An antibody Fv against a VRR-NUC domain-containing protein

The starting design is an antibody Fv that sits across the C-terminal end and a neighbouring loop of its target, a VRR-NUC domain-containing protein. Every structure and binding outcome here comes from computation, and none has been measured.

Target sequence: MRHLEDNLQKSIIKYWDLKYPKWKKRLACVPNGGKRNAIEAAKFKQMGVRAGFPDLILLIPNKFYPFCGIELKIKTGRQSEHQKEYQKEFESIGAKYVVVRSLDEFIKVVNDYLKYV

Starting design: VH: QVQLVQSGGEVKKPGASVKVSCKASGYTISDYPISWVRQAPGQGLEWMGWIYGYIRRINYEQKFQGRVTMTTDTSTGTAYMELRSLTSDDTAVYYCARDHHDEETGITVLAMGVWGQGTTVTVSS VL: DIQLTQSPDSLAVSLGERATINCKSSQSLYKSLLEKNELAWYQQKPGQPPKLLIYWASKRISGVPDRFSGSGSGTDFTLTISSLQAEDVAVYYCQQYKSPDLTFGGGTKVDIK

The two are predicted to dock like this:
């Protein structure tokens, strides 16, 4: 599961960097996974790592949304309760939130989002 | 080819409502905002609002908020604009319009590239 | 809201001469993300719906004659008809779409002198 999501994320970043080189910095990862010992996990929490934050942030405003949070899932994977809370946070300020399960879905979401930049 | 065809002209009394239709062909109506623009005799263009089915958003111009309702029917490909509590100041030609898509960049602008033929609404006592 | 002021309200120009129409915006229409100004120009002849001529301040719609050109940036914009033809007699409107709350200028009537 984790390796499949990592591979999906890598393919998305590769696609983005090749297709939109002038906007390379506009799509960024928020590292929120990985094994951590108790000391390391406490440190990252103190530094502001938040459970459920979207895997990727698209920092491009369009006519309708100030930015888009992108949550990656494999197959029929479901949002955690923390992820559902962050969806509500994003939507409460008018931001877009999407769940993406494939590169093809990412391409469609991005094409639709960038249509009205 | 994209076309917008509007319903016929109407004569209304003050206090009544009018509902103008705009049938889209050549594209899926929910894929673009539809703007409604009116023009009183001898006057300029006045934007009333737009409705965008894909994201389920409606944006009304402040002047019309509370008096106007914009809807779409995806099954028939038709947009509607209803204006309530009509006065003689609402006598105008009402247009629907769709945004222009730039093929070179893949970006669509909120400038109106396709227009309906217009629907004349006359409000007389 | 972003207000657009067109000038003049009307002008008369001899056939083959230059017509110049100005549009001033209350706020900058420049979108740095796209490096474009979000202003459009329309032509409207009597009894017809408006016709989009120019978007992004200077980009002509396919089929619009080369004598129509748009220029300007930020808050000040110009539509130029380099050699006025009889069929160019119309009212011209600017429109901003920097905001999703769209607004039109008041219009400029162009006639033959």
């Amino acid at each position: 599961m984790r390796h499949l999501e990592d591979n999906l994320q890598k393919s998305i970043i590769k696609y983005w960097d090749l297709k939109y080189p002038k906007w390379k910095k506009r799509l960024a990862c928020v590292p929120n996974g990985g094994k951590r010992n108790a000391i390391e996990a406490a440190k990252f929490k103190q530094m502001g790592v938040r459970a459920g934050f979207p895997d990727l942030i698209l920092l491009i405003p369009n006519k309708f949304y100030p930015f888009c949070g992108i949550e990656l899932k494999i197959k029929t994977g479901r949002q955690s309760e923390h992820q559902k809370e962050y969806q509500k946070e994003f939507e409460s300020i008018g931001a877009k939130y999407v769940v993406v399960r494939s590169l093809d879905e990412f391409i469609k979401v991005v094409n639709d989002y960038l249509k009205y930049v | 080819q994209v076309q917008l065809v509007q319903s016929g002209g109407e004569v209304k009394k003050p206090g009544a409502s009018v509902k103008v239709s705009c049938k889209a062909s050549g594209y899926t109506i929910s894929d673009y905002p539809i703007s409604w623009v009116r023009q009183a005799p001898g006057q300029g263009l006045e934007w009333m609002g737009w409705i965008y089915g894909y994201i389920r958003r409606i944006n009304y111009e402040q002047k019309f908020q509370g008096r106007v309702t914009m809807t779409t029917d995806t099954s028939t490909g038709t947009a509607y604009m209803e204006l309530r509590s009509l006065t003689s100041d609402d006598t105008a030609v009402y247009y629907c319009a769709r945004d222009h898509h730039d093929e070179e960049t893949g970006i669509t602008v909120l400038a109106m590239g396709v227009w309906g033929q217009g629907t004349t609404v006359t409000v007389s006592s | 809201d972003i207000q657009l002021t067109q000038s003049p309200d009307s002008l008369a120009v001899s056939l083959g001469e230059r017509a110049t129409i100005n549009c001033k915006s209350s706020q900058s229409l420049y979108k740095s993300l796209l490096e474009k100004n979000e202003l459009a120009w329309y032509q409207q002849k009597p009894g017809q719906p408006p016709k989009l001529l120019i978007y992004w301040a200077s980009k002509r719609i396919s089929g619009v004659p080369d004598r129509f050109s748009g220029s300007g940036s930020g808050t000040d914009f110009t539509l130029t008809i380099s050699s006025l033809q009889a069929e160019d007699v119309a009212v011209y409107y600017c429109q901003q779409y920097k905001s999703p709350d769209l607004t039109f200028g008041g219009g400029t009537k162009v006639d033959i002198k």

Numbering is sequential along each chain. Binder residues carry VH or VL, and unprefixed residues are the target's.

CDR-H2 gathers around F64: VH W50, VH Y52, VH I55 and VH R57 all lie against it, and the arginine hydrogen-bonds to its backbone. VH Y52 also meets Y116, as do VH P33 and CDR-H3, where VH D99 supplies a hydrogen bond. The backbones of VH D31 and VH T108 bond to K115. In CDR-L1, VL L33 and VL L34 cover W23 and V117, while VL E38 forms a salt bridge with K63, with VL K31 nearby.

Round 1, VH R57Y + VL Y97H, is predicted to destabilize the complex severely. No reliable pose emerges, so the new contacts are unknown. VL Y97 only grazes K63, which makes the loss of the arginine's hold on F64 the likelier cause.

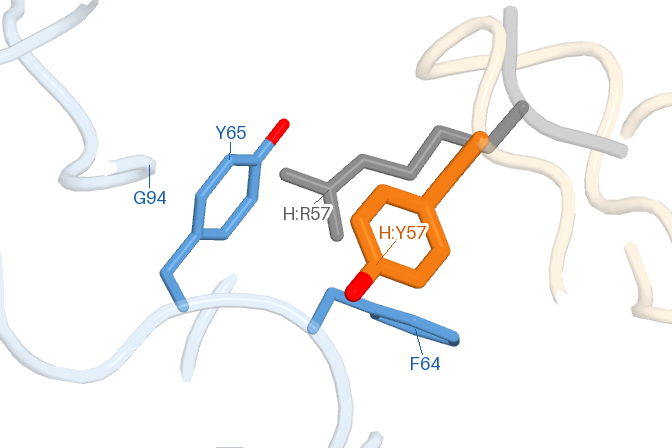
VH R57Y beside target F64, Y65 and G94, with the old side chain gray, the new one orange and target residues blue. Only one of the repeated predictions is pictured each time, with dashes for its possible hydrogen bonds; the text counts only contacts that most of the models share.

In round 2, VH Y52D + VH I55D gives a far poorer predicted binder that cannot be placed with confidence. The original side chains cover F64, Y65 and Y116 between them. Short carboxylates are costly to strip of water and probably make poor partners for these rings.

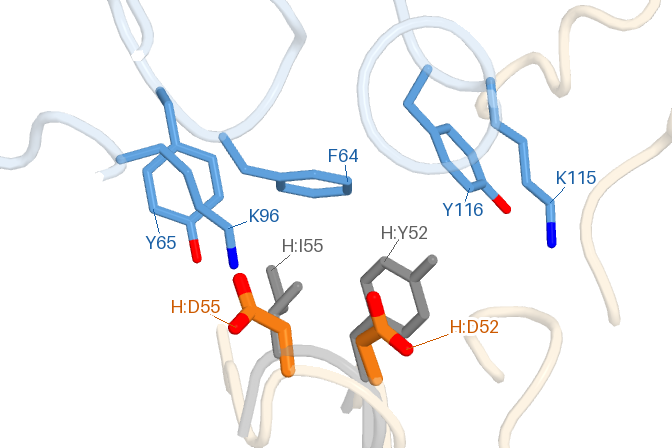
VH Y52D + VH I55D, laid onto the earlier design's pose, near target F64, Y65 and Y116.

Round 3 tries VH W50Y + VH Y52I and is predicted to be very harmful. Again the pose is uncertain. Both new residues can still make hydrophobic contacts, so I infer that the surface around F64 and Y116 also demands a particular size and shape.

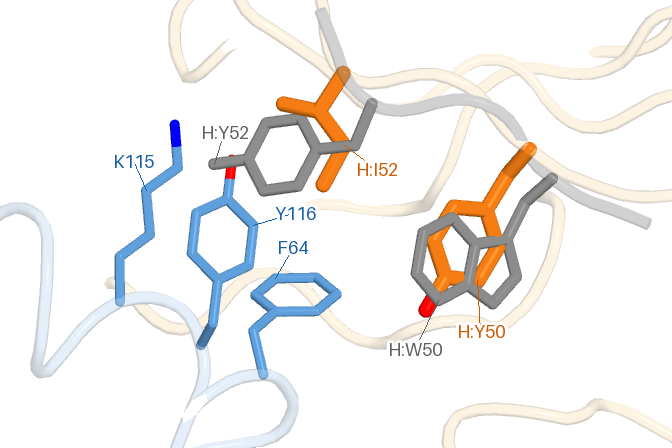
VH W50Y + VH Y52I with target F64, K115 and Y116.

VH Y54E + VH D99I, in round 4, makes a poorer predicted binder. VH Y54 hydrogen-bonds to D112, whereas glutamate confronts it with a like charge. VH I99 still touches Y116 but cannot supply the aspartate's hydrogen bond, and several contacts with K115 lapse. Either edit could be responsible, and the starting design remains the current lead.

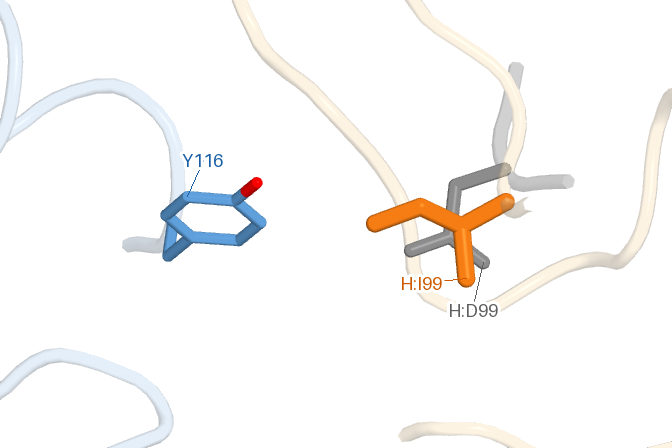
VH D99I beside target Y116.

Round 5 brings VH V109T + VL K31N, which is predicted to stabilize the complex. The lysine holds a positive charge near K63, while the neutral asparagine hydrogen-bonds to the backbone of V117. VH 109 only brushes Y116 either way, so trading repulsion for a bond is the plausible explanation, though the edits are not tested separately. Elsewhere, K115 loses contact with CDR-H1 and meets VH I107. This variant becomes the current lead.

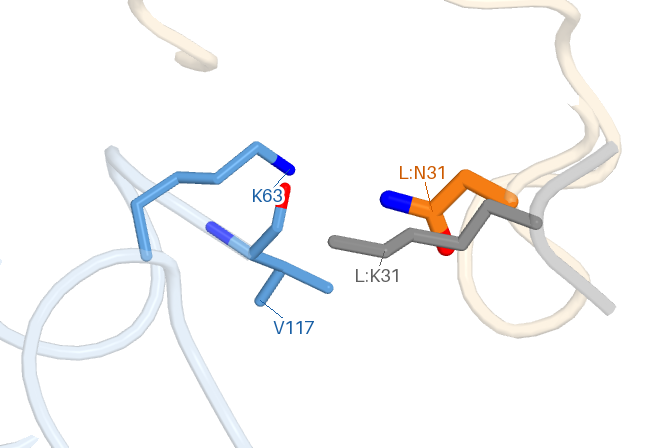
VL K31N with target K63 and V117.

With VH I55S + VL P100D, round 6 yields a much poorer predicted binder. The isoleucine rests against F64 and Y65, but serine scarcely reaches Y65. VL D100, like the proline, only skims K63 and forms no salt bridge. Lost nonpolar cover over the rings is the likely cost.

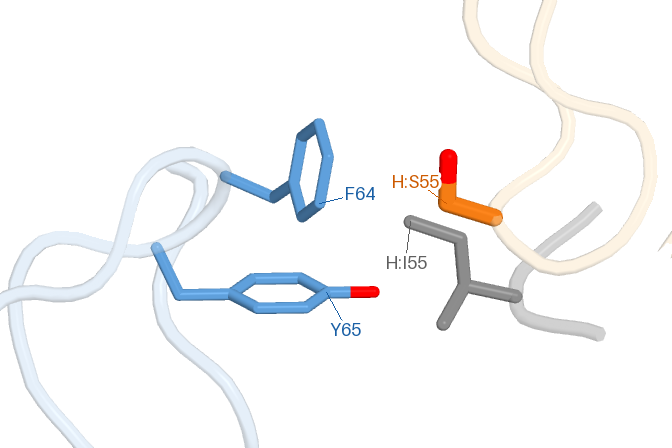
VH I55S beside target F64 and Y65.

Round 7, VH Y32H + VL E38R, is predicted to be strongly harmful, and leaves no trustworthy pose. VH Y32 is marginal in the current lead, whereas VL E38 pairs with K63. Reversing that charge presumably turns attraction into repulsion.

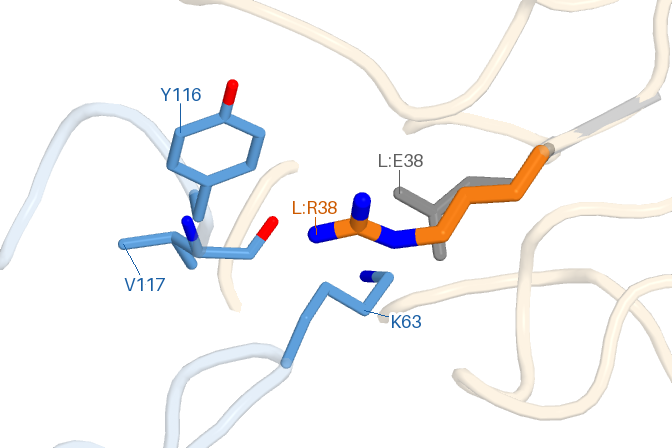
VL E38R, laid onto the earlier design's pose, near target K63, Y116 and V117.

In round 8, VH I107Q + VL L34Y is predicted to destabilize the complex greatly. The glutamine gives up the isoleucine's contact with K115 and finds no lasting partner. The tyrosine stays against V117 and adds a hydrogen bond to the L114 backbone. These contacts do not explain so large a decline.

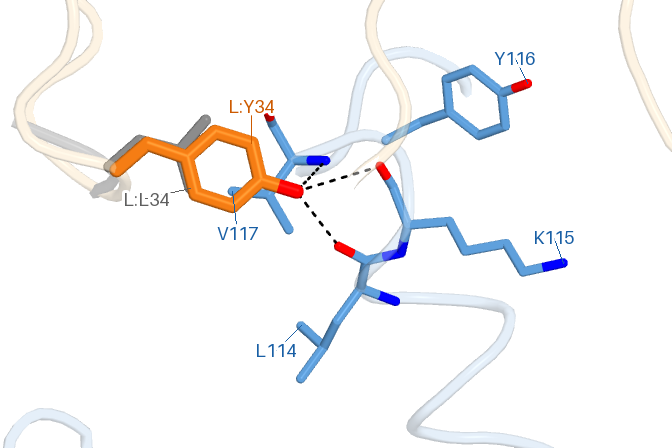
VL L34Y with target L114, K115, Y116 and V117.

Round 9 pairs VH P33I + VL L33S and produces a better predicted binder. Where proline meets only Y116, isoleucine lies against F64 too and makes a backbone hydrogen bond to Y116. The serine exchanges leucine's packing against W23, P61 and V117 for a hydrogen bond to R26 and another, through its backbone, to W23. CDR-H1 also regains K115, and VH Y54 bonds to K108. Fuller packing at the centre and polar pairing at the edge may both contribute, and both edits are carried forward.

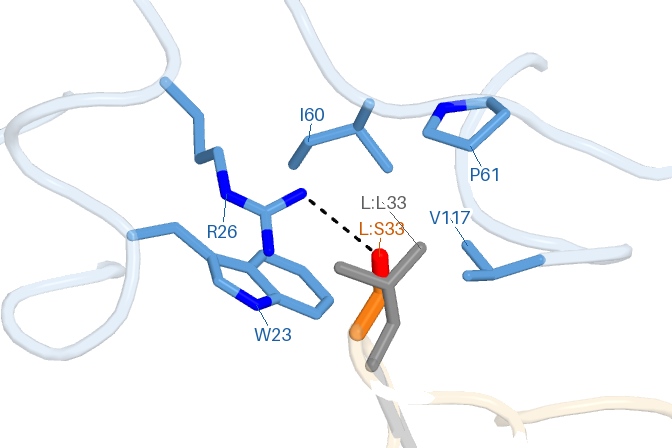
VL L33S among target W23, R26, I60, P61 and V117.

VH R57H + VH D99E, in round 10, is predicted to be harmful. Glutamate preserves the aspartate's contacts with Y116. Histidine stays against F64 but loses the bond to its backbone, perhaps because it lacks arginine's reach. VH T108 also stops packing against K115.

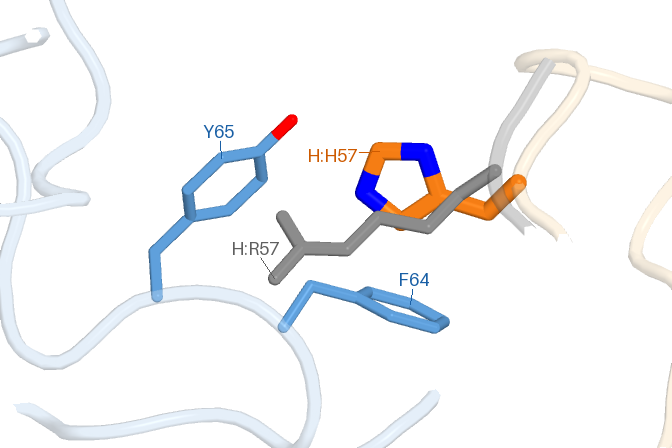
VH R57H beside target F64 and Y65.

Round 11, VH D31G + VH R57I, gives a far poorer predicted binder. Glycine keeps the backbone bond to K115, although neighbouring VH Y32 loses its contact there. Isoleucine touches F64 but has no side-chain donor, again suggesting that packing alone is not enough at VH 57.

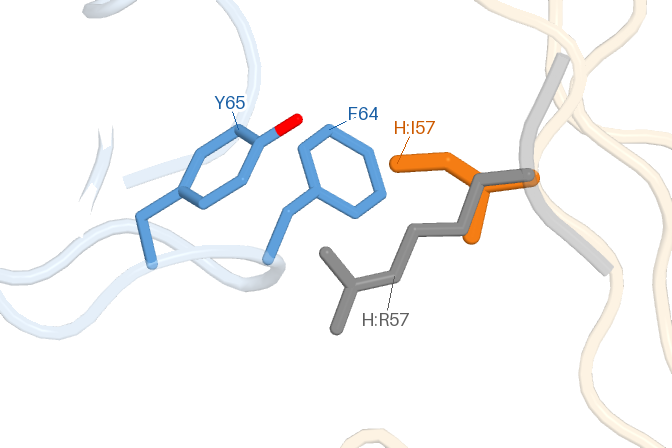
VH R57I beside target F64 and Y65.

For round 12, VH R57A + VH T108V is predicted to destabilize the complex sharply, with no dependable pose to inspect. VH T108 bonds to K115 backbone to backbone, which valine could in principle also do, so I suspect the shortened VH 57 side chain more.

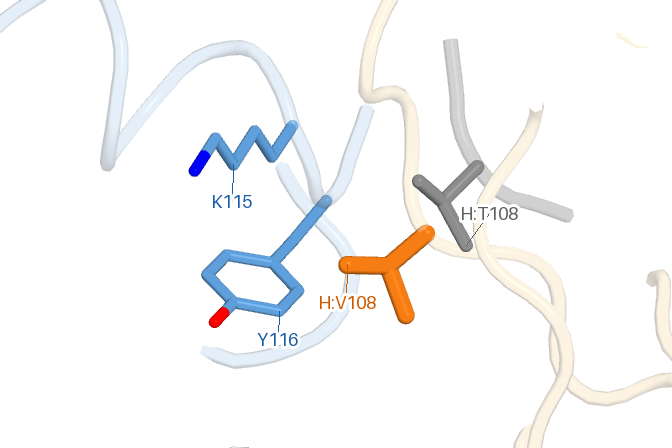
VH T108V with target K115 and Y116.

Round 13 combines VH R57N + VL S33G, and the result is a much poorer predicted binder. Asparagine hardly reaches F64, and glycine only grazes W23. The hydrogen bonds to F64, W23 and R26 all disappear, so the damage may come from both chains.

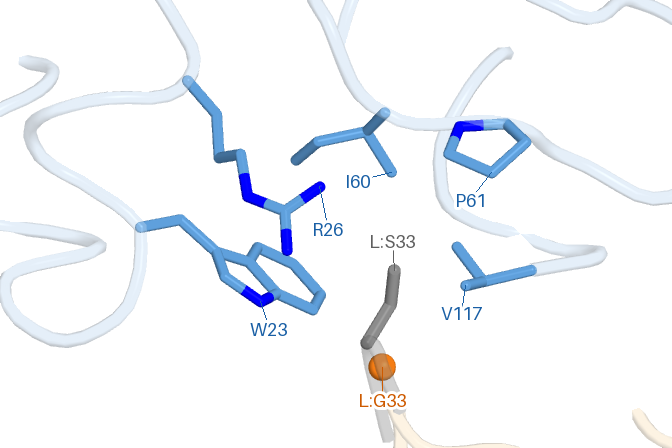
VL S33G among target W23, R26, I60, P61 and V117.

In round 14, VH I107Q + VH T108G is predicted to be helpful. VH I107 is by now only loosely in touch with L114 and K115, whereas glutamine hydrogen-bonds to both their backbones. Glycine sheds threonine's packing against K115 and Y116 but keeps the main-chain bond to K115. VH H101 now bonds to both K115 and Y116, while CDR-H1 loses its backbone bonds to them. The same glutamine finds no partner in round 8, so glycine may give the loop room to settle, although the two variants differ elsewhere too. Both edits join the current lead.

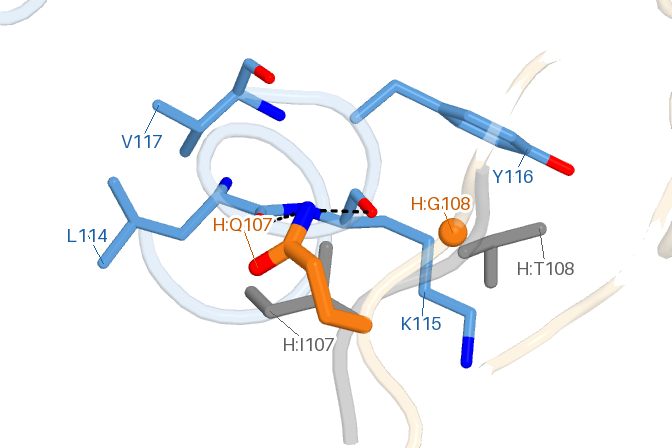
VH I107Q + VH T108G with target L114, K115, Y116 and V117.

Round 15, VH Y52G + VL L34F, is predicted to be very harmful. Phenylalanine rests on V117 as leucine does, but glycine removes the ring spanning F64 and Y116 and makes no steady contact. VH I55 also slips off F64, and VH Y54 loses its bonds to K108 and D112, suggesting that VH Y52 helps seat the whole loop.

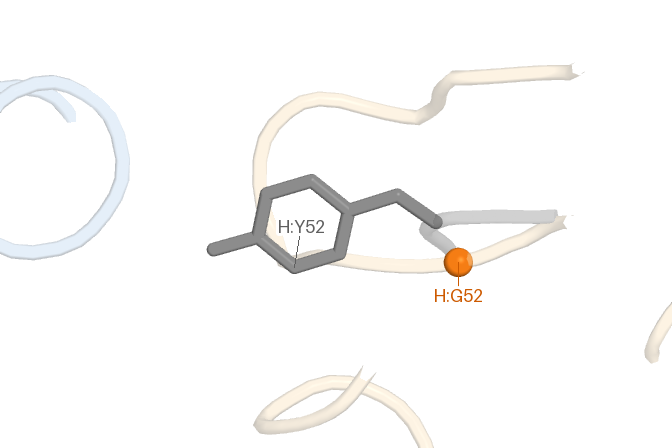
VH Y52G, with the old binder laid onto the new pose and no target residue near enough to draw.

The best design is therefore the one from round 14, a far better predicted binder than the start, with a confidently modelled interface. It carries VH P33I + VH I107Q + VH T108G + VH V109T + VL K31N + VL L33S.

Final design: VH: QVQLVQSGGEVKKPGASVKVSCKASGYTISDYIISWVRQAPGQGLEWMGWIYGYIRRINYEQKFQGRVTMTTDTSTGTAYMELRSLTSDDTAVYYCARDHHDEETGQGTLAMGVWGQGTTVTVSS VL: DIQLTQSPDSLAVSLGERATINCKSSQSLYNSSLEKNELAWYQQKPGQPPKLLIYWASKRISGVPDRFSGSGSGTDFTLTISSLQAEDVAVYYCQQYKSPDLTFGGGTKVDIK

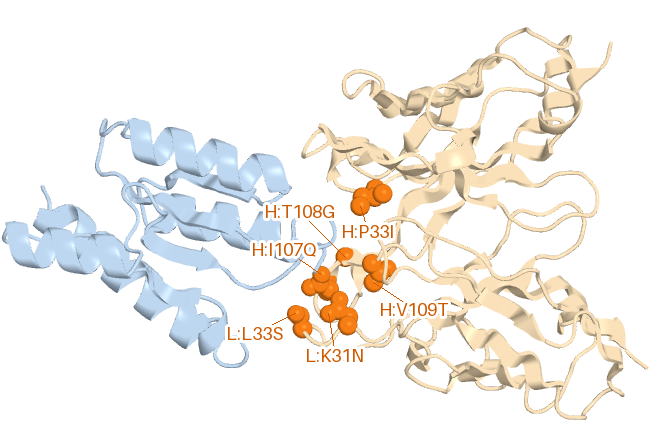
The whole final complex, with the target pale blue, the binder pale orange and side chains that differ from the start as orange spheres.

Because every round changes two residues, the preferences at single positions are inferences. The predictions favor a well-filled hydrophobic surface over F64 and Y116, with large aromatics at VH 50 and VH 52 and isoleucines at VH 33 and VH 55. Around it they favor hydrogen bonds to the target's backbone: arginine at VH 57 for F64, asparagine at VL 31 for V117, and glutamine at VH 107, beside glycine at VH 108, for L114 and K115. Tyrosine at VH 54 suits K108 and D112, an acid at VH 99 and histidine at VH 101 serve Y116, and serine at VL 33 meets W23 and R26. Leucine at VL 34 covers V117, and glutamate at VL 38 answers K63.

The predictions argue against positive charge near K63, negative charge near D112, small or charged replacements for the residues covering the aromatic patch, and giving up the arginine at VH 57.